Target, Cytolysin Src-1-like from Clupeocephala: MSESAEALSANLTSRRNVTIEITNLTNNYCLLDPKVYLESGCTHSPPQPTVRPLKTEVCNFTKTSAKACGAVGVLTYDLFERKSNAAKETVAIMFSVPYDFSMYKNWMAAGIFSLGKECNEALYKEMYYNKEQKGFVRQEANGGGMTYEGASLDVKLTMSPMGRAIMKVELWDKVFSPGMHQSY

Starting minibinder, 92 residues: MYLVFRILREFAEEAKERFEEELEEEKKKGKIKDYHAIIEEDEEDPNYVILTFTIMFPDEPPREPSKVVEPTPLERLPTKEEVKEIIKKYLN

The two are predicted to dock like this:
Amino acid sequence: MSESAEALSANLTSRRNVTIEITNLTNNYCLLDPKVYLESGCTHSPPQPTVRPLKTEVCNFTKTSAKACGAVGVLTYDLFERKSNAAKETVAIMFSVPYDFSMYKNWMAAGIFSLGKECNEALYKEMYYNKEQKGFVRQEANGGGMTYEGASLDVKLTMSPMGRAIMKVELWDKVFSPGMHQSY
Amino acid sequence: MYLVFRILREFAEEAKERFEEELEEEKKKGKIKDYHAIIEEDEEDPNYVILTFTIMFPDEPPREPSKVVEPTPLERLPTKEEVKEIIKKYLN
């Protein structure tokens, strides 16, 4: 029963914000224990405590008033696997809506890390700056899609290139593909 | 890089011009790649505005620097020499 990202975004008045819609299209995972690191900006509507299978949840972040800053940070959830009754991984979503669009662009990233990965400045810098993209993918947000293909599930992202940004995140189970072996 | 100032509204446009004049000289020298100025309302006091300069260096990646910058108060219109000193401080 969550509002759409567009509806929630309409409640924001700043010129720099991001509303994130997360849809869990897996049958095997529940997203638990959200954490947020904000390099700049603040939380307006906080992440929901869980994102259960086949549910959509929305949160948003906005620039701090009267400061040269954007809405920039990382949101993580632990991935609780129902079949194993355990969490072994953390999904991370990096968002960057910069203050000055004449000079900078929106950026997005998604990745899956080992459980216990801290949601902090180091993770933000890793996902935003590191040349080597180990465990995540990063892309300029242009309205087009990006996919992180994980071992356990895929994370699909889109993000608008605007100051009032909409980010849509989908988690997908890997397609089971029983294949022919060439062992004979 | 962001340079951020809080200044009386009546001085904002002239201050912007004085900073832009000096930043243009630094761009011609190749010291900076580009710059852009933004004036925004100060939400606490309508007599003030926030004057922000974005400065991009030639070797800087095209991604926003991460630090939040607090506005520096300017109690009066800085002279052209004061602007040069301010810019020299931040570019060196």

The site centered on the target loop from P98 to Y104, flanked by target W107, Y128 and Y129 and by the target loop from K63 to A68. The binder covered it with three strands and the loop following the third. Target and binder were modeled together, so every structure and outcome here was computed, not measured. Residues below belong to the binder unless marked as the target's, and the template is the best design so far.

I50→L/P62→D was predicted to be strongly beneficial relative to the starting design. On strand 3, I50 had lacked a steady partner, whereas L50 rested against target A66. Loop position 62 only grazed target Y104 and W107 as either residue. The new hydrophobic contact may have helped, but neither mutation was tested alone. This mutant became the template.

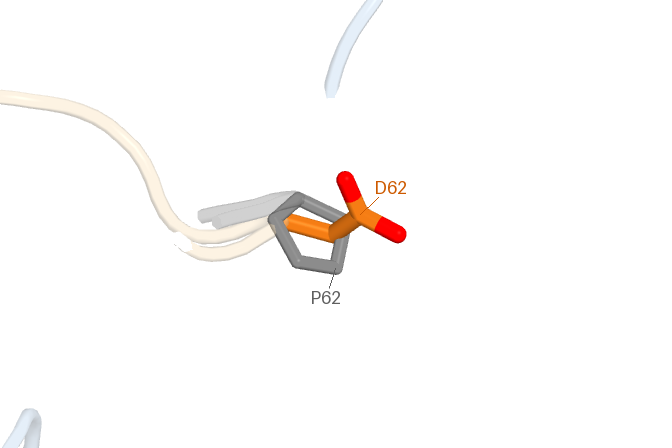
P62→D, with the old side chain gray and the new one orange; target residues, blue in other close-ups, were too distant to draw. Throughout, dashed lines are the polar contacts of just the one model drawn; a bond that most other predictions lack is treated as absent in the text.

With L50→Q/T52→W, predicted binding was greatly reduced. Polar Q50 gave up the contact with target A66, while W52, on the same strand, met target A68 and Y99 just as threonine had. The lost nonpolar contact, the extra bulk, or both could have been responsible.

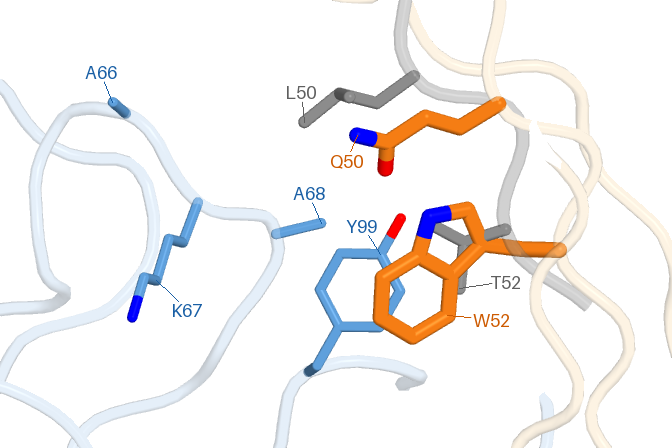
L50→Q/T52→W beside target A66, K67, A68 and Y99.

P78→I was predicted to be neutral and was not kept. Neither residue at this loop position made lasting contact with the target.

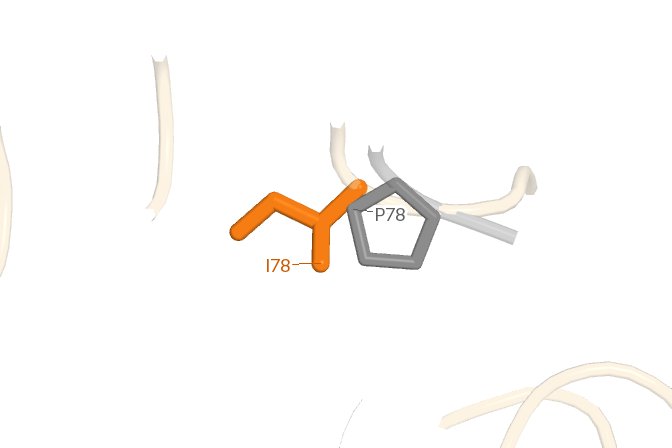
P78→I, with no target residue near enough to draw.

R63→F was predicted to be highly damaging. In the loop after strand 3, R63 had lain against target W107, Y128 and Y129 and hydrogen-bonded to the backbone of target Y128. Phenylalanine kept the aromatic neighbors but could not donate that bond, and S66 also lost its bond to target E39. Arginine's hydrogen bonding apparently outweighed any repulsion from nearby target R138.

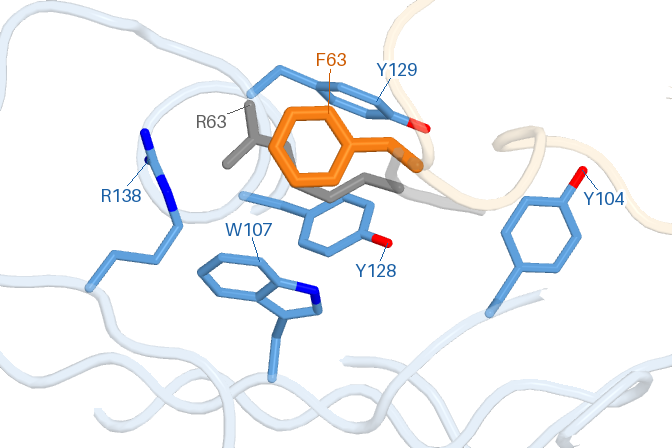
R63→F among target Y104, W107, Y128, Y129 and R138.

The E41→I/R63→D mutant was far inferior by the score. Position 41 on strand 2 stayed off the interface. D63 retained only target Y129, losing target W107 and Y128 along with the backbone bond. A negative charge might have suited target R138, but aspartate probably lacked the reach and the donor group needed here.

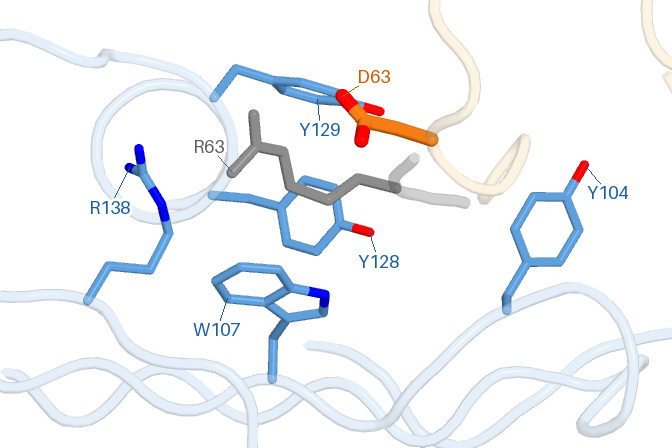
R63→D among target Y104, W107, Y128, Y129 and R138.

M56→V was predicted to boost binding. On strand 3, methionine had pressed against target M103 and Y104, which the smaller valine only brushed. The contacts did not explain the gain, though valine's preference for β-strands may have contributed. V56 joined L50 and D62 in the template.

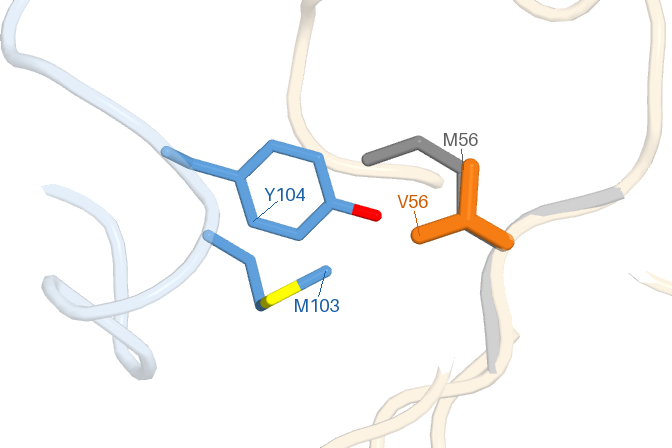
M56→V next to target M103 and Y104.

H36→R/I38→S was predicted to diminish binding. On strand 2, H36 had hydrogen-bonded to target D100 and touched target S102 and M103; arginine kept only the methionine contact. I38 had covered target Y99 and D100, while serine scarcely reached the latter. Both mutations thinned the contact with the target's central loop, so either could have mattered.

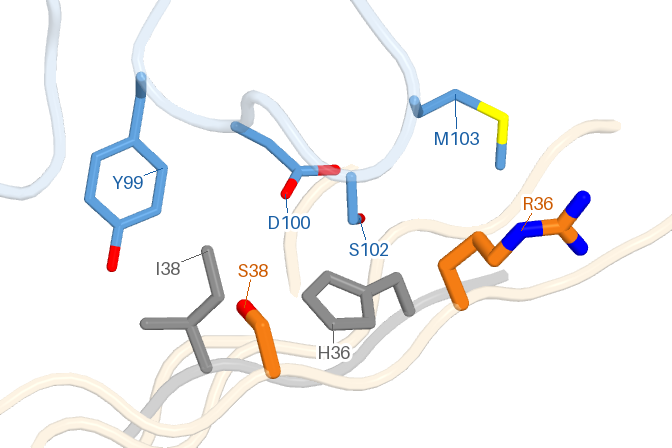
H36→R/I38→S facing target Y99, D100, S102 and M103.

For L50→I/R63→P, the prediction was strongly deleterious. I50 merely skimmed target A66 and Y99. Proline exchanged all of arginine's contacts for a backbone hydrogen bond to target Y104. The binder shifted on the site, forming new salt bridges through E40 and E43 but pulling Y2 off target Y99 and D100. This fitted a role for R63 as an anchor, without isolating it.

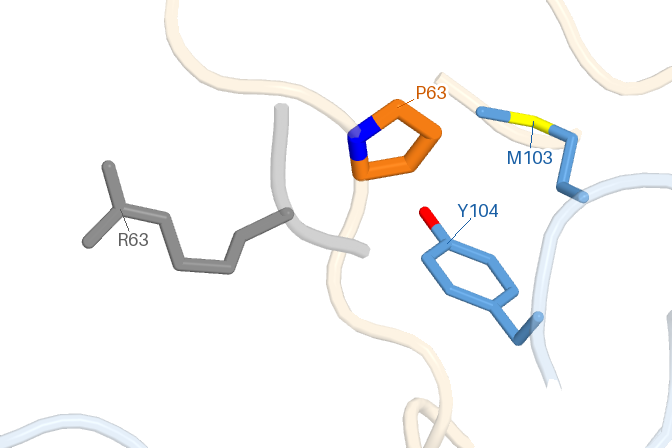
R63→P near target M103 and Y104, with the old binder laid onto the new pose.

E43→D left predicted binding essentially unchanged. Both acids hydrogen-bonded from this loop to target S65, suggesting that side-chain length mattered little here. The template kept E43.

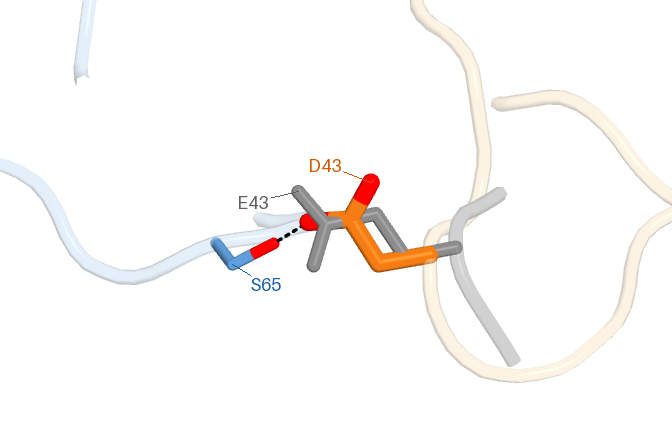
E43→D beside target S65.

H36→R/T54→D was predicted to be severely damaging. H36 and the strand 3 residue T54 had both hydrogen-bonded to target D100. The mutant could not be placed reliably on the target, so its contacts were unknown. Putting a carboxylate beside target D100 plausibly caused repulsion, on top of the loss of histidine.

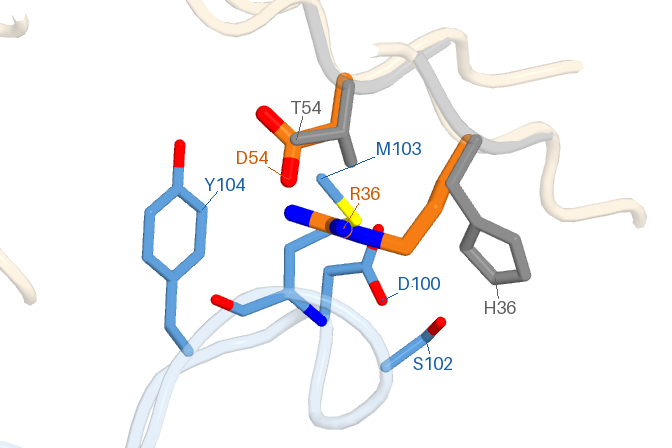
H36→R/T54→D laid onto the template's pose, with target D100, S102, M103 and Y104.

By the score, I38→F/D42→I was inferior to the template. F38 covered target Y99 and D100 as isoleucine had, and loop position 42 remained at the fringe of target A66. The contacts offered no clear reason for the decline.

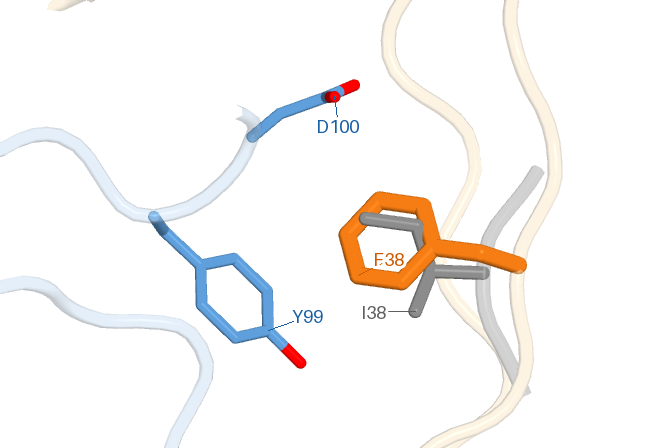
I38→F against target Y99 and D100.

V56→R/D62→P was predicted to diminish binding sharply. Arginine restored close contact with target M103 and Y104 and bonded to the backbone of the former. P62 stayed marginal to the interface, but its neighbor R63 lost target Y129. Proline may have reshaped the loop, although a cost from the large, charged R56 could not be excluded.

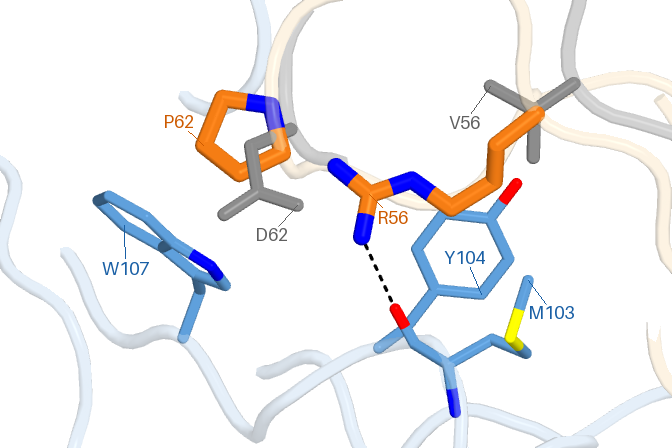
V56→R/D62→P with target M103, Y104 and W107.

Predicted binding was much reduced by E64→I/P65→F. In the loop, E64 had nestled against target P98 and Y104, bonded to the backbone of target Y99, and used its own backbone to bond to target Y128 and Y129. I64 held no steady contact. F65 added target P98 and Y128 to the tyrosine that proline had touched, but the binder moved and R63 lost its backbone bond. The new aromatic packing seemed a poor substitute for the polar network.

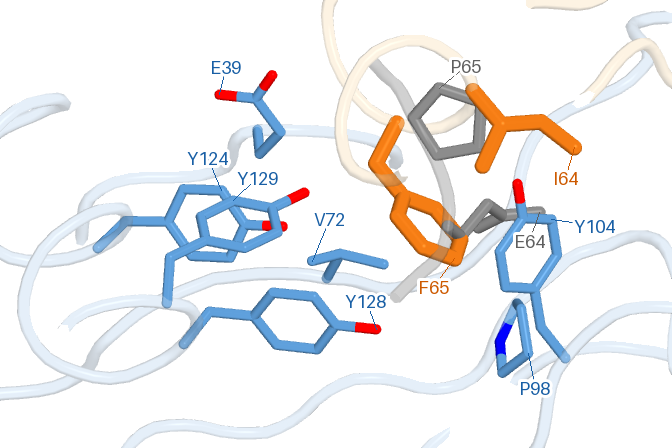
E64→I/P65→F near target P98, Y104, Y128 and Y129, with the old binder laid onto the new pose.

E44→D was predicted to be deleterious. Neither acid at this loop position engaged the target steadily, and E43 and S66 even gained contacts, so the interface left the result unexplained.

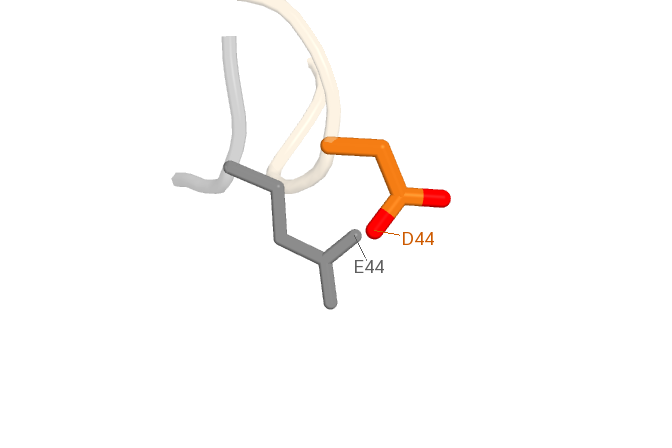
E44→D, with no target residue within drawing range.

E26→L/D62→P came out far inferior by the score. Position 26, on helix 1, had no stable target partner before or after. P62 only brushed target Y104 and W107, and R63 again parted from target Y129. Every comparison involving position 62 had favored the design with aspartate, pointing to an effect on loop shape, though another mutation was always present.

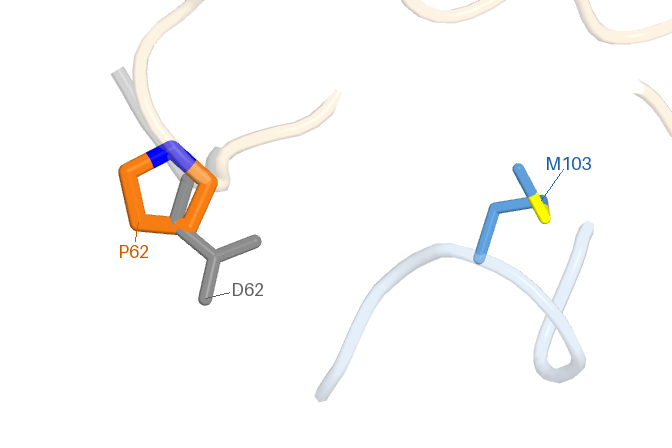
D62→P with target M103.

E64→D was predicted to be very damaging. Aspartate kept the charge but lost the packing against target P98 and Y104 and all of glutamate's hydrogen bonds, remaining only faintly in touch with target Y128 and Y129. Glutamate's extra methylene was probably needed to reach the backbone of target Y99.

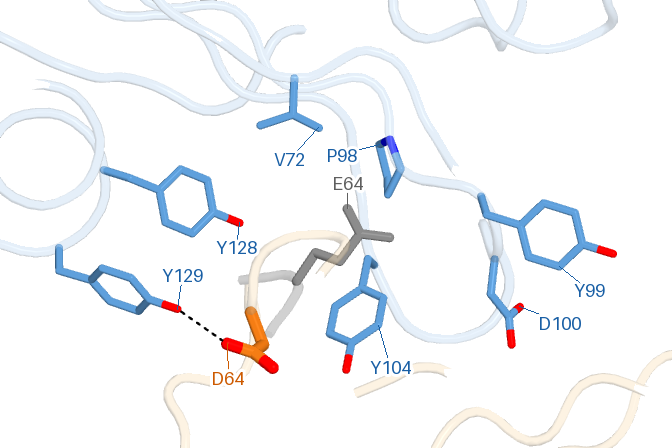
E64→D amid target P98, Y99, Y104, Y128 and Y129.

With E40→D/T54→S, predicted binding was reduced. On strand 2, D40 still hydrogen-bonded to target Y99, but its salt bridge moved from target K63 to target R15. S54 kept the bond to target D100 and lost contact with target Y104, perhaps for want of threonine's methyl group. The two effects could not be separated.

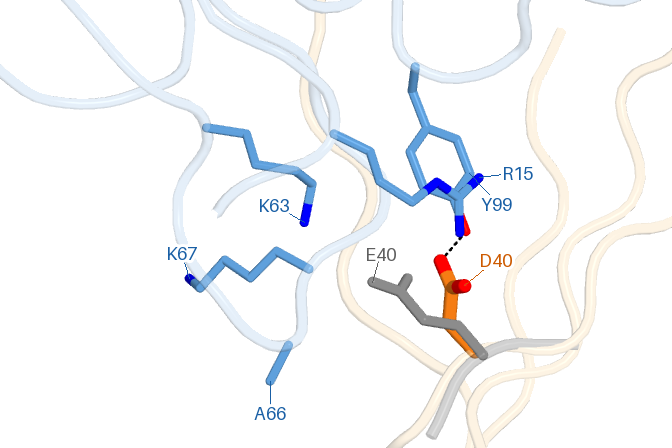
E40→D near target R15, K63 and Y99.

D34→L/E40→W was predicted to be tolerated, with no clear gain. On strand 2, L34 leaned on target M103 as aspartate had. W40 traded the salt bridge to target K63 and the hydrogen bond to target Y99 for packing against target R15, R16 and Y99, possibly an even exchange. The template was retained.

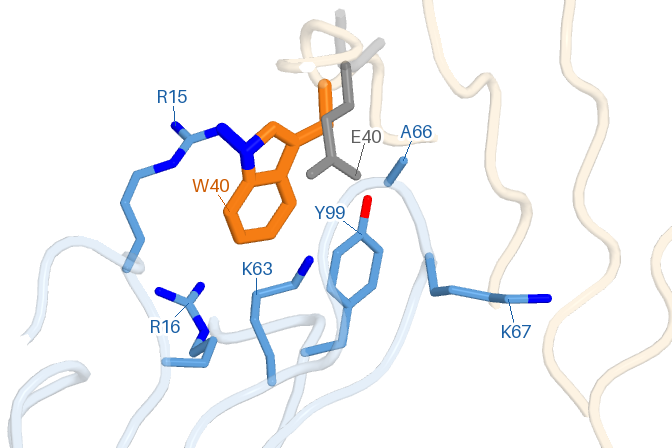
E40→W near target R15, R16, K63 and Y99.

The best design carried I50→L/M56→V/P62→D and was predicted to bind far better than the starting one: MYLVFRILREFAEEAKERFEEELEEEKKKGKIKDYHAIIEEDEEDPNYVLLTFTIVFPDEPDREPSKVVEPTPLERLPTKEEVKEIIKKYLN

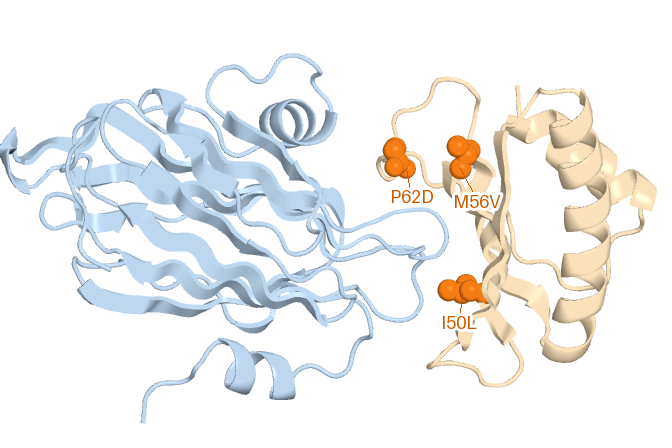
The final complex, with the target pale blue, the binder pale orange and the side chains changed from the start as orange spheres.

The predictions favored a binder that held the target's aromatic patch with two long, polar loop residues. R63 lay across target W107, Y128 and Y129, E64 fitted against target P98 and Y104, and both hydrogen-bonded to the target backbone. Aromatic packing alone did not suffice at 63, nor did charge alone at 64. Beside them, aspartate appeared preferable to proline at 62.

On the strands, the predictions favored valine over methionine at 56. Paired mutations also pointed to H36 and T54 as hydrogen-bond partners for target D100, hydrophobic I38 over target Y99, and L50 against target A66 with a small residue at 52. Positions 34, 40 and 43 allowed some variation. The changes to avoid were replacing R63, shortening E64 or E44 and, less certainly, placing an acid at 54, arginine at 36 or 56, or polar residues at 38 and 50.